# Side-chain replacements in a minibinder against a Flavobacterium racemase family protein

The target is an aspartate/glutamate racemase family protein from Flavobacterium, possibly a single domain of it.

Target sequence: MSSIGIIGGIGYRATSYFYEKINALYEQKTGNGNSCPILLVSLNFKEINTLLPYEMDKVADLITPAIKYLDQQDITSAILVNNTMHKALDIVLTKNEITKPYCHVGNLINQKLNEIEDDSNILILGTAFTMQDDYFKSFVPKKHKLITPSEEIIKQVDALRKVYFESNDEAKTKECYQLLTQTYSENVIFIVACTELSIAFSNIKNKTNWVDTIDLQCEAALKTIKN

The site comprises a helix, the extended loop that follows it and parts of neighboring helices. An 88-residue minibinder meets this surface mainly through its β-strands.

Starting binder sequence: MSAVERLAELISEVFRDAEGADADEFRRRFNEAARAVEDELADDDDAELLQSEFAPSGDRVVSRYLVRLGDETYRIIFRNGRLVRIAQ

Predicted starting complex, target first:
């Protein structure tokens, strides 16, 4: 059975969450005790982190060896477990002869939102850079309206994202969730495009109109492997 | 001509005369080609478009289509609208 390729360690807590999530989904679909076949290349994040989010050419150079390695392995598809680094992934994929497809977060957002019949308001949640930069916004279909969040909302979401793994502050998470849902109560789809936020908001039940990029990546990857 | 070569021609037709287009135009054609592949395979229970990928960077665009044809899986890869490779 061919494996799913994963480039992780960028950060390692997000990679651990992803690893558990995809295995849980695979076991749910295929039966108790089935673990997902995975080839994981785990990178050192220290140097890469100092280059994010602006030095994308240099980030691309640092991840190229892992991408080329995975391309030679028996994998059906690959995942880069870091949304911000997808700009660097684009550089690698266009500069090199890479044949294995990536479960690319931007493309998955585009495909998911194209499935929605009603024109909707879209709010992307992530790092301050992700929420302010045009990269992920460019993947939203033009029939939908992009919401530009206020500076206060960006600050609160980015603050929650930065510290969640260290503090796991459920009260702050609930406060942020209430701020978002009270501010944007009508016909809004929230795109969670940051693993730290995925983990933070996972404790809030009965969310509707929320789309998590980790779920999109897991579903896309699992579609490429046979049971 | 094989089934995967026929799909590659179908995709190539969608990208005809796209050389020099900007990234938005390439994305539009990428989505159009993905739909064309899905429509072509719609009546074959043993065939499926499993995934499609679009990656733009500067003046470069790469499109990849992962298709299952029976028991075989193929990757069809385009750069700037031109077929580069069909791989298994």
């Amino acid at each position: 059975m061919s494996s799913i390729g994963i480039i992780g360690g960028i950060g390692y807590r997000a990679t651990s969450y992803f690893y558990e999530k995809i295995n849980a989904l695979y076991e749910q679909k295929t039966g108790n005790g089935n673990s997902c076949p995975i080839l994981l290349v785990s990178l050192n994040f220290k140097e890469i982190n100092t280059l994010l989010p602006y030095e994308m050419d240099k980030v691309a150079d640092l991840i190229t060896p892992a991408i080329k390695y995975l391309d030679q392995q028996d994998i059906t598809s690959a995942i880069l477990v870091n949304n911000t680094m997808h700009k660097a992934l684009d550089i690698v994929l266009t500069k090199n002869e890479i044949t294995k497809p990536y479960c690319h977060v931007g493309n998955l957002i585009n495909q998911k939102l194209n499935e929605i019949e009603d024109d909707s308001n879209i709010l992307i949640l992530g790092t301050a850079f992700t929420m302010q930069d045009d990269y992920f916004k460019s993947f939203v279909p033009k029939k939908h309206k992009l919401i530009t969040p206020s500076e206060e909302i960006i600050k609160q979401v980015d603050a929650l994202r930065k510290v969640y793994f260290e503090s796991n502050d459920e009260a702050k998470t609930k406060e942020c969730y209430q701020l978002l849902t009270q501010t944007y109560s009508e016909n809004v789809i929230f795109i969670v495009a940051c693993t730290e936020l995925s983990i933070a908001f996972s404790n809030i039940k009965n969310k509707t109109n929320w789309v998590d990029t980790i779920d999109l990546q897991c579903e896309a990857a699992l579609k490429t492997i046979k049971n | 001509m094989s089934a995967v070569e026929r799909l590659a021609e179908l995709i190539s037709e969608v990208f005809r005369d796209a050389e020099g287009a900007d990234a938005d135009e390439f994305r539009r054609r990428f989505n159009e080609a993905a739909r064309a592949v899905e429509d072509e395979l719609a009546d074959d229970d043993d065939a499926e478009l499993l995934q499609s990928e679009f990656a733009p960077s500067g003046d470069r665009v790469v499109s990849r289509y992962l298709v299952r044809l029976g028991d075989e899986t193929y990757r069809i890869i385009f750069r700037n609208g031109r077929l580069v490779r069909i791989a298994q």

All structures and binding outcomes described here are computed, and none comes from an experiment. Each design is made from and compared with the current lead, initially the starting binder.

## Leucine in place of Val62 and Arg79

With leucine in place of both Val62 and Arg79, the binder is predicted to bind far worse. Originally, Val62 rests against target Thr94 and Arg79 hydrogen-bonds to that residue's backbone. Leucine's side chain cannot make this bond, a plausible cost, but the design has no reliable placement in which to check it.

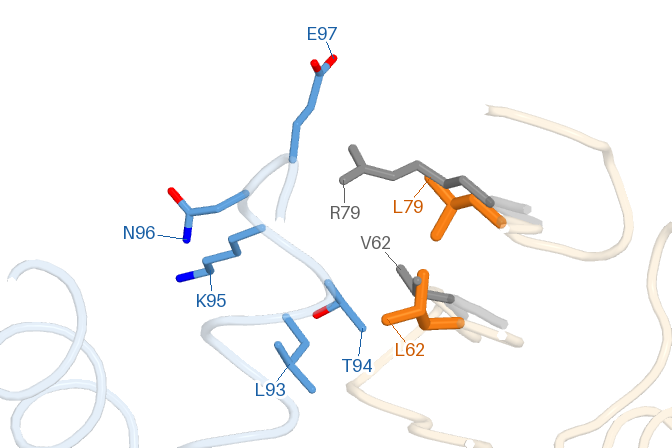
Leucines replacing binder Val62 and Arg79 are shown near target Leu93 and Thr94, with old side chains gray, new ones orange and target residues blue. Each close-up shows one of several predicted models, with close polar atoms joined by dashes; some don't hold up in repeat predictions, and the text doesn't count them.

## Lysine in place of Ser57, aspartate in place of Arg75

The calculation strongly disfavors lysine in place of Ser57 with aspartate in place of Arg75. In the lead, Ser57 touches target Asp90 and Thr94, while Arg75 bonds to the backbone of target Thr99 and lies beside Lys100. Both new charges look complementary, yet no dependable complex emerges, so fit and hydrogen bonding may matter more than charge here.

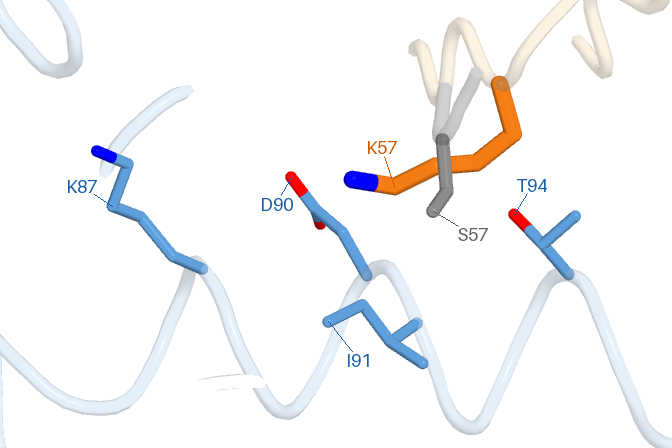
Lysine in place of binder Ser57 is shown with target Asp90, Ile91 and Thr94.

## Glutamate in place of Arg27, lysine in place of Arg75

Glutamate in place of Arg27 and lysine in place of Arg75 make the modelled interface deteriorate sharply. Binder Arg27, on the second helix, originally lies against target Phe139. Glutamate reverses its charge, while lysine stays positive but lacks the guanidinium group that Arg75 offers target Thr99. Either could explain why the binder's position becomes uncertain.

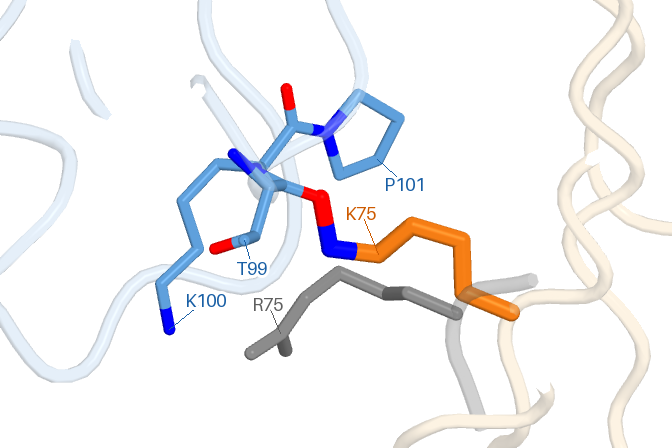
Lysine in place of binder Arg75 appears beside target Thr99, Lys100 and Pro101.

## Histidine in place of Glu53, lysine in place of Ala55

Histidine in place of Glu53, combined with lysine in place of Ala55, is expected to hurt greatly. In the lead's first strand, Glu53 contacts target Pro101 and bonds to the Tyr102 backbone, and Ala55 sits against target Asp90 and Leu93. Bulkier residues may crowd this stretch, although the model is too uncertain to show it.

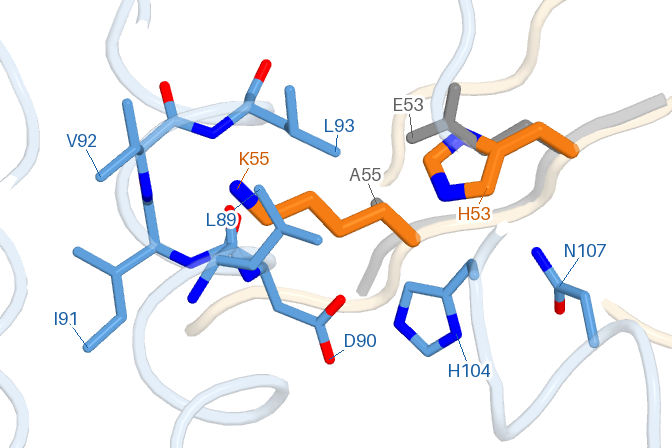
Histidine and lysine in place of binder Glu53 and Ala55 are overlaid on the earlier pose near target Asp90, Leu93 and His104.

## Tyrosine in place of Ser52, phenylalanine in place of Arg60

A design with tyrosine in place of Ser52 and phenylalanine in place of Arg60 is predicted to bind much worse. Ser52 originally hydrogen-bonds to target Gln111, and Arg60 lies along target Thr94 and Lys95. Rigid rings may suit these polar surroundings poorly, but their contacts cannot be assigned.

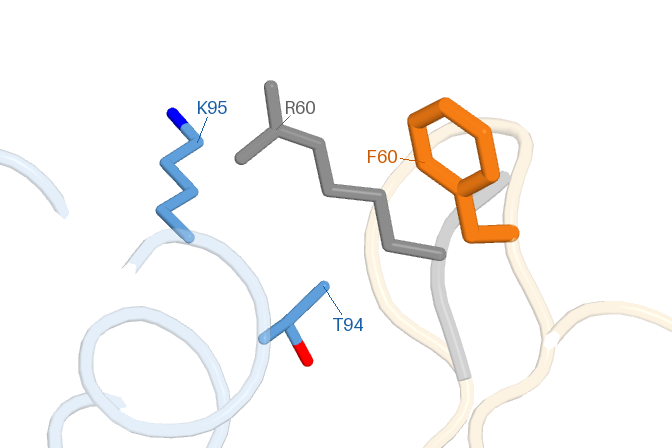
Phenylalanine in place of binder Arg60 is drawn with target Thr94 and Lys95.

## Tryptophan in place of Leu50, isoleucine in place of Glu53

The modelled interface deteriorates with tryptophan in place of Leu50 and isoleucine in place of Glu53. Tryptophan adds bulk where leucine meets target Lys223, and isoleucine removes the polar group that bonds to target Tyr102. No trustworthy arrangement emerges to distinguish these possible causes.

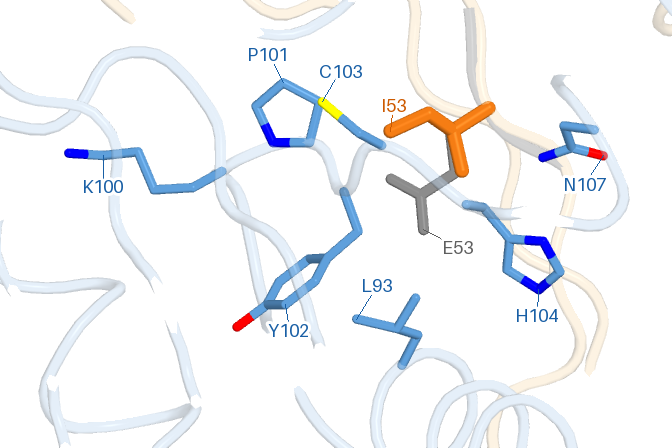
Isoleucine in place of binder Glu53 is superimposed on the earlier pose beside target Pro101, Tyr102 and Cys103.

## Serine in place of Leu50, tryptophan in place of Arg75

Serine in place of Leu50 with tryptophan in place of Arg75 is strongly disfavored by the calculation. The binding geometry is unresolved, but serine offers target Lys223 less surface, and tryptophan may be unable to bond to target Thr99 as arginine does. Each design lacking Arg75 has fared badly, though always with a second replacement present.

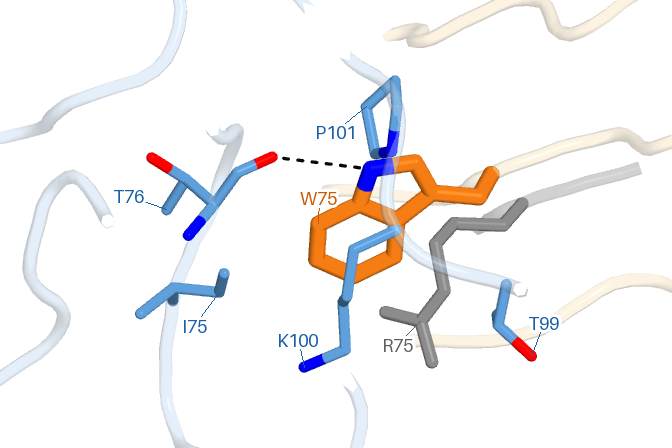
Tryptophan in place of binder Arg75 is shown near target Thr76, Thr99 and Lys100.

## Glycine in place of Phe54

Glycine in place of Phe54 is by itself expected to hurt severely. Phe54 bonds to target Asn107 through its own backbone, which glycine could also do, yet the binder is no longer placed reliably. Glycine's flexibility may destabilize the strand that presents this backbone.

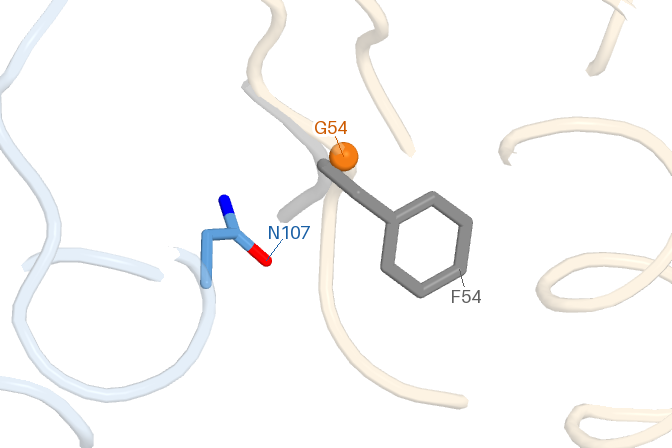
Glycine in place of binder Phe54 is laid onto the earlier pose next to target Asn107.

## Arginine in place of Glu53, methionine in place of Leu66

Predicted binding is far worse with arginine in place of Glu53 and methionine in place of Leu66. Both original residues touch target Pro101, and Leu66 also meets target Thr224. A longer, oppositely charged residue and a more flexible one may disturb this patch, though their contacts remain undetermined.

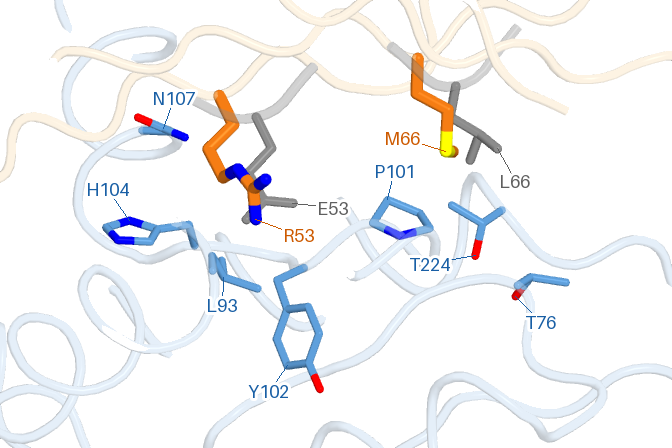
Arginine and methionine in place of binder Glu53 and Leu66 appear with target Pro101, Tyr102 and Thr224.

## Phenylalanine in place of Ile77

With phenylalanine in place of Ile77, the modelled interface deteriorates greatly. Ile77, in the binder's third strand, rests on target Thr99, and an aromatic ring may be too large to lie against this loop. No convincing complex results, and the starting binder remains the lead.

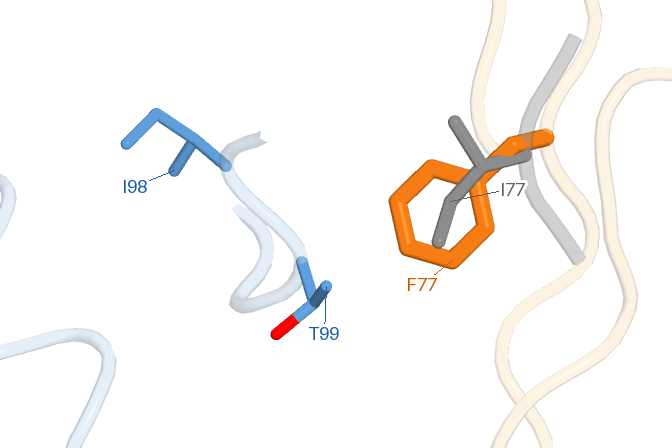
Phenylalanine in place of binder Ile77 is drawn beside target Ile98 and Thr99.

## Isoleucine in place of Pro56

Isoleucine in place of Pro56 is strongly favored by the calculation, and this design becomes the current lead. Both residues only graze target Asp90 and Thr94, so direct contact does not explain the gain. Elsewhere, binder Arg60 gains a hydrogen bond to target Thr94, and binder Arg64 now touches target Pro101. Proline lacks a backbone NH and disrupts β-strands, whereas isoleucine suits them, so a more regular first strand is a plausible cause.

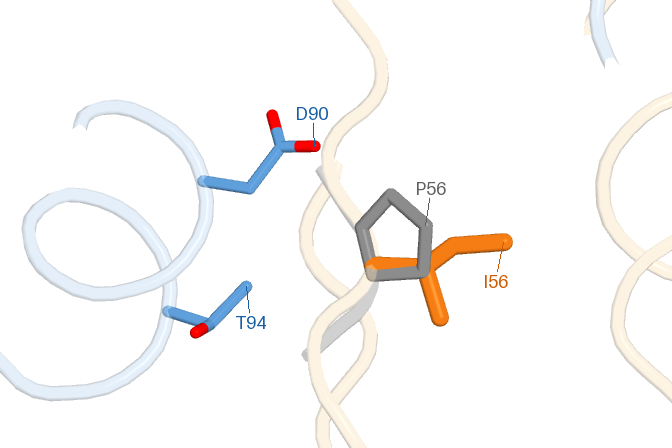
Isoleucine in place of binder Pro56 is shown with target Asp90 and Thr94.

## Leucine in place of Ile77

Leucine in place of Ile77 leaves predicted binding about the same and is not kept. The side chain's contact moves from target Thr99 to Glu97. Binder Arg75 loses its bond to the Thr99 backbone, and binder Arg85 and Glu48 lose packing against target Thr99 and Lys223, respectively. A similarly sized aliphatic residue seems tolerated despite these losses.

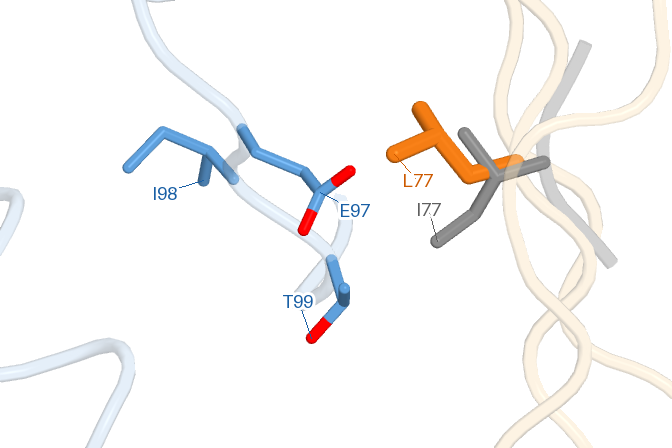
Leucine in place of binder Ile77 appears near target Glu97, Ile98 and Thr99.

## Histidine in place of Asp24, tryptophan in place of Ile77

Together, histidine in place of Asp24 and tryptophan in place of Ile77 are expected to hurt greatly. Histidine touches target Lys142 but loses aspartate's salt bridge to it. Tryptophan trades packing against target Thr99 for a bond to the Ile98 backbone, and binder Arg64 leaves target Pro101. The lost charge pair and the ring's bulk may both contribute, the latter consistent with the phenylalanine result.

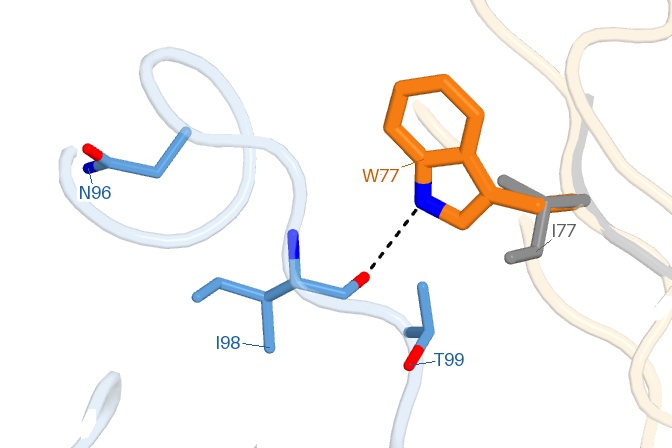
Tryptophan in place of binder Ile77 is drawn with target Asn96, Ile98 and Thr99.

## Glutamate in place of Arg27, lysine in place of Arg64

The binder is predicted to bind far worse with glutamate in place of Arg27 and lysine in place of Arg64. In the lead, Arg27 bonds to the backbone of target Ser138 and touches Phe139, while Arg64 bonds to the backbones of target Leu93 and Ile98. The new contacts are uncertain. Glutamate at position 27 features in two large setbacks, which casts suspicion on it without isolating it.

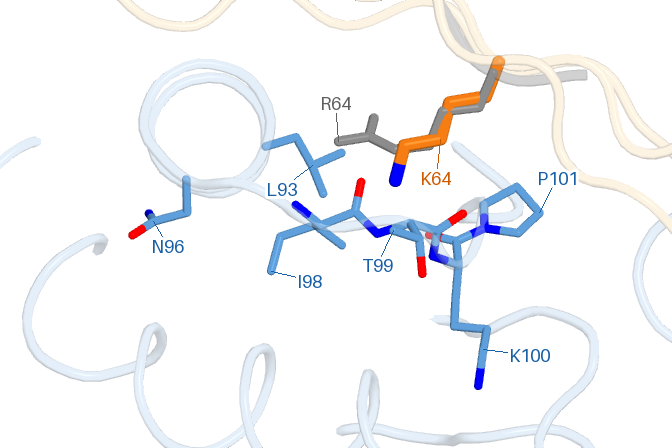
Lysine in place of binder Arg64 is overlaid on the earlier pose near target Leu93, Ile98 and Pro101.

## Glutamine in place of Phe54, isoleucine in place of Arg64

With glutamine in place of Phe54 and isoleucine in place of Arg64, the modelled interface improves, and both join Ile56 in the current lead. Gln54 only brushes target His104 and Asn107, without the former backbone bond. Ile64 gives up arginine's hydrogen bonds and lies against target Thr99 and Pro101, whose methyl group and ring suit a nonpolar partner.

Binder Phe30 and the Ser52 backbone now engage target Asn107, and binder Glu53 reaches target Cys103 while losing its bond to Tyr102. Binder Glu48 and Leu66 lose packing against target Lys223 and Pro101, respectively. The gain may reflect this wider resettling and cannot be assigned to either replacement alone.

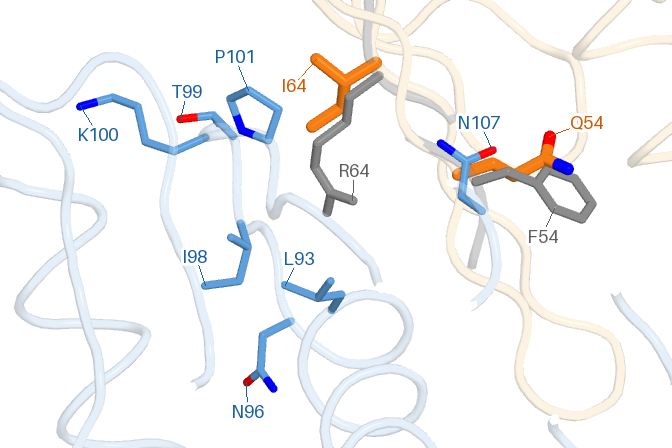
Glutamine and isoleucine in place of binder Phe54 and Arg64 are shown with target Thr99, Pro101 and Asn107.

## Serine in place of Glu53

The calculation is essentially indifferent to serine in place of Glu53, so the lead stands. Glutamate spans target Pro101 to Cys103 and bonds to His104 and Asn107, whereas serine touches Pro101 and bonds to the Tyr102 backbone. Binder Phe30 and Ser52 lose their contacts with target Asn107, but new bonds from the Gln54 and Leu49 backbones to target Asn107 and Lys223, respectively, may compensate.

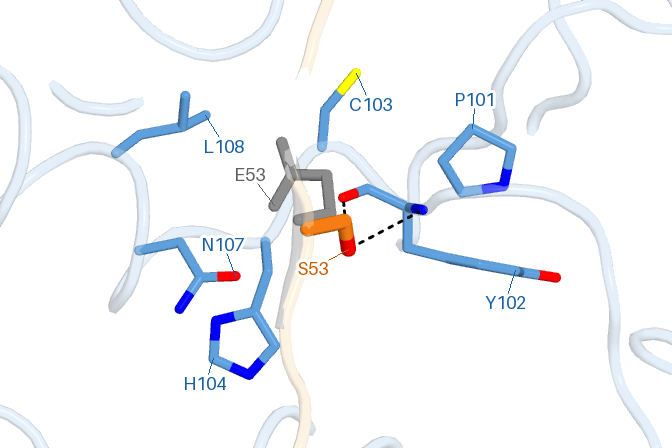
Serine in place of binder Glu53 appears with target Pro101, Tyr102, His104 and Asn107.

## Histidine in place of Arg68

Histidine in place of Arg68 is expected to make little difference and is not carried forward. Arginine has no consistent target contact and histidine only skims target Lys226, suggesting a peripheral position.

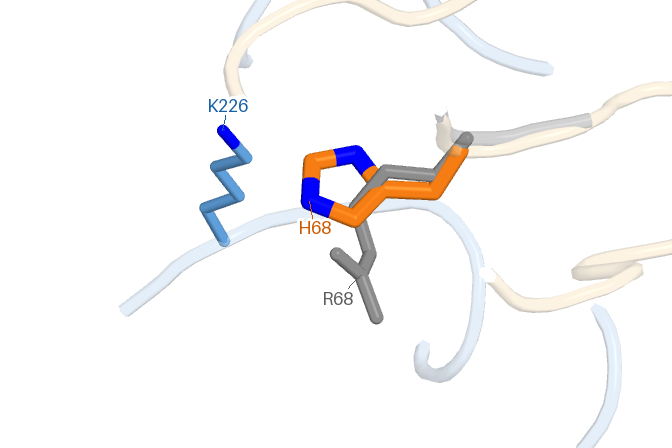
Histidine in place of binder Arg68 is drawn near target Lys226.

## Glutamate in place of Asp24, tyrosine in place of Arg79

Predicted binding is roughly unchanged with glutamate in place of Asp24 and tyrosine in place of Arg79, and neither is kept. Glutamate preserves the salt bridge to target Lys142 and adds packing against it. Tyrosine makes only faint contact with target Thr94, losing arginine's bonds to the backbones of Leu93, Thr94, Asn96 and Ile98. Those bonds may matter less than they appear to, or glutamate may offset their loss.

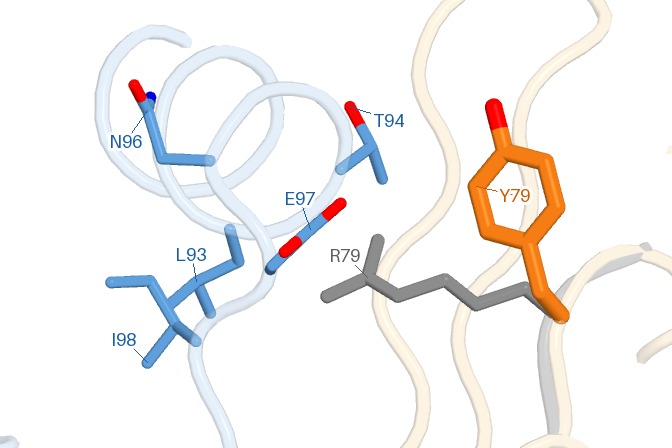
Tyrosine in place of binder Arg79 is shown with target Leu93, Thr94, Asn96 and Ile98.

## The final design and what the predictions favor

The best design carries glutamine in place of Phe54, isoleucine in place of Pro56 and isoleucine in place of Arg64. It is predicted to bind far better than the starting binder, and its interface is modelled with confidence.

Final binder sequence: MSAVERLAELISEVFRDAEGADADEFRRRFNEAARAVEDELADDDDAELLQSEQAISGDRVVSIYLVRLGDETYRIIFRNGRLVRIAQ

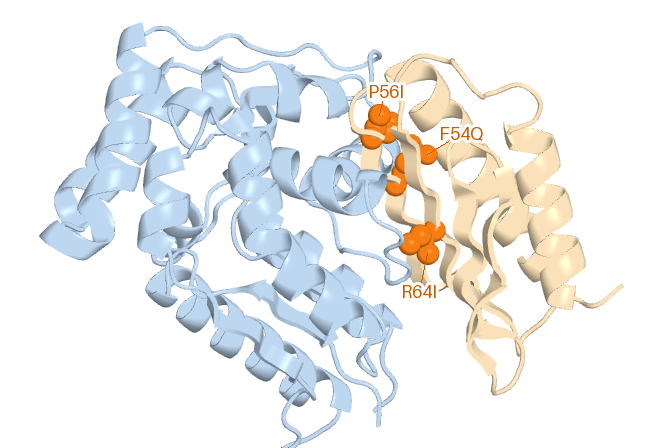
The final complex shows the target in pale blue and the binder in pale orange, with side chains that differ from the start as orange spheres.

The predictions favor a well-formed sheet laid across target residues Asp90 to Gln111. The clearest gain comes from strand-forming isoleucine at binder position 56, despite its minimal contact. Nearby, small Ser52, Ala55 and Ser57 meet the target's helices, and position 53 accepts glutamate or serine. Nonpolar Ile64, against target Thr99 and Pro101, is favored in combination with Gln54, and position 77 suits a medium aliphatic side chain.

Around this center, the favored binder keeps an acidic residue at position 24 for target Lys142 and Glu48 for target Lys223. Its Arg27, Arg60 and Arg75 hydrogen-bond to target Ser138, Thr94 and Thr99, respectively, though the case for keeping them rests on paired replacements. Arg68 appears replaceable, and the evidence on Arg79 is mixed.

The predictions most directly argue against glycine at binder position 54, proline at 56 and an aromatic ring at 77. Less certainly, they discourage enlarging the small first-strand residues or reversing the charge at positions 27, 53 and 75.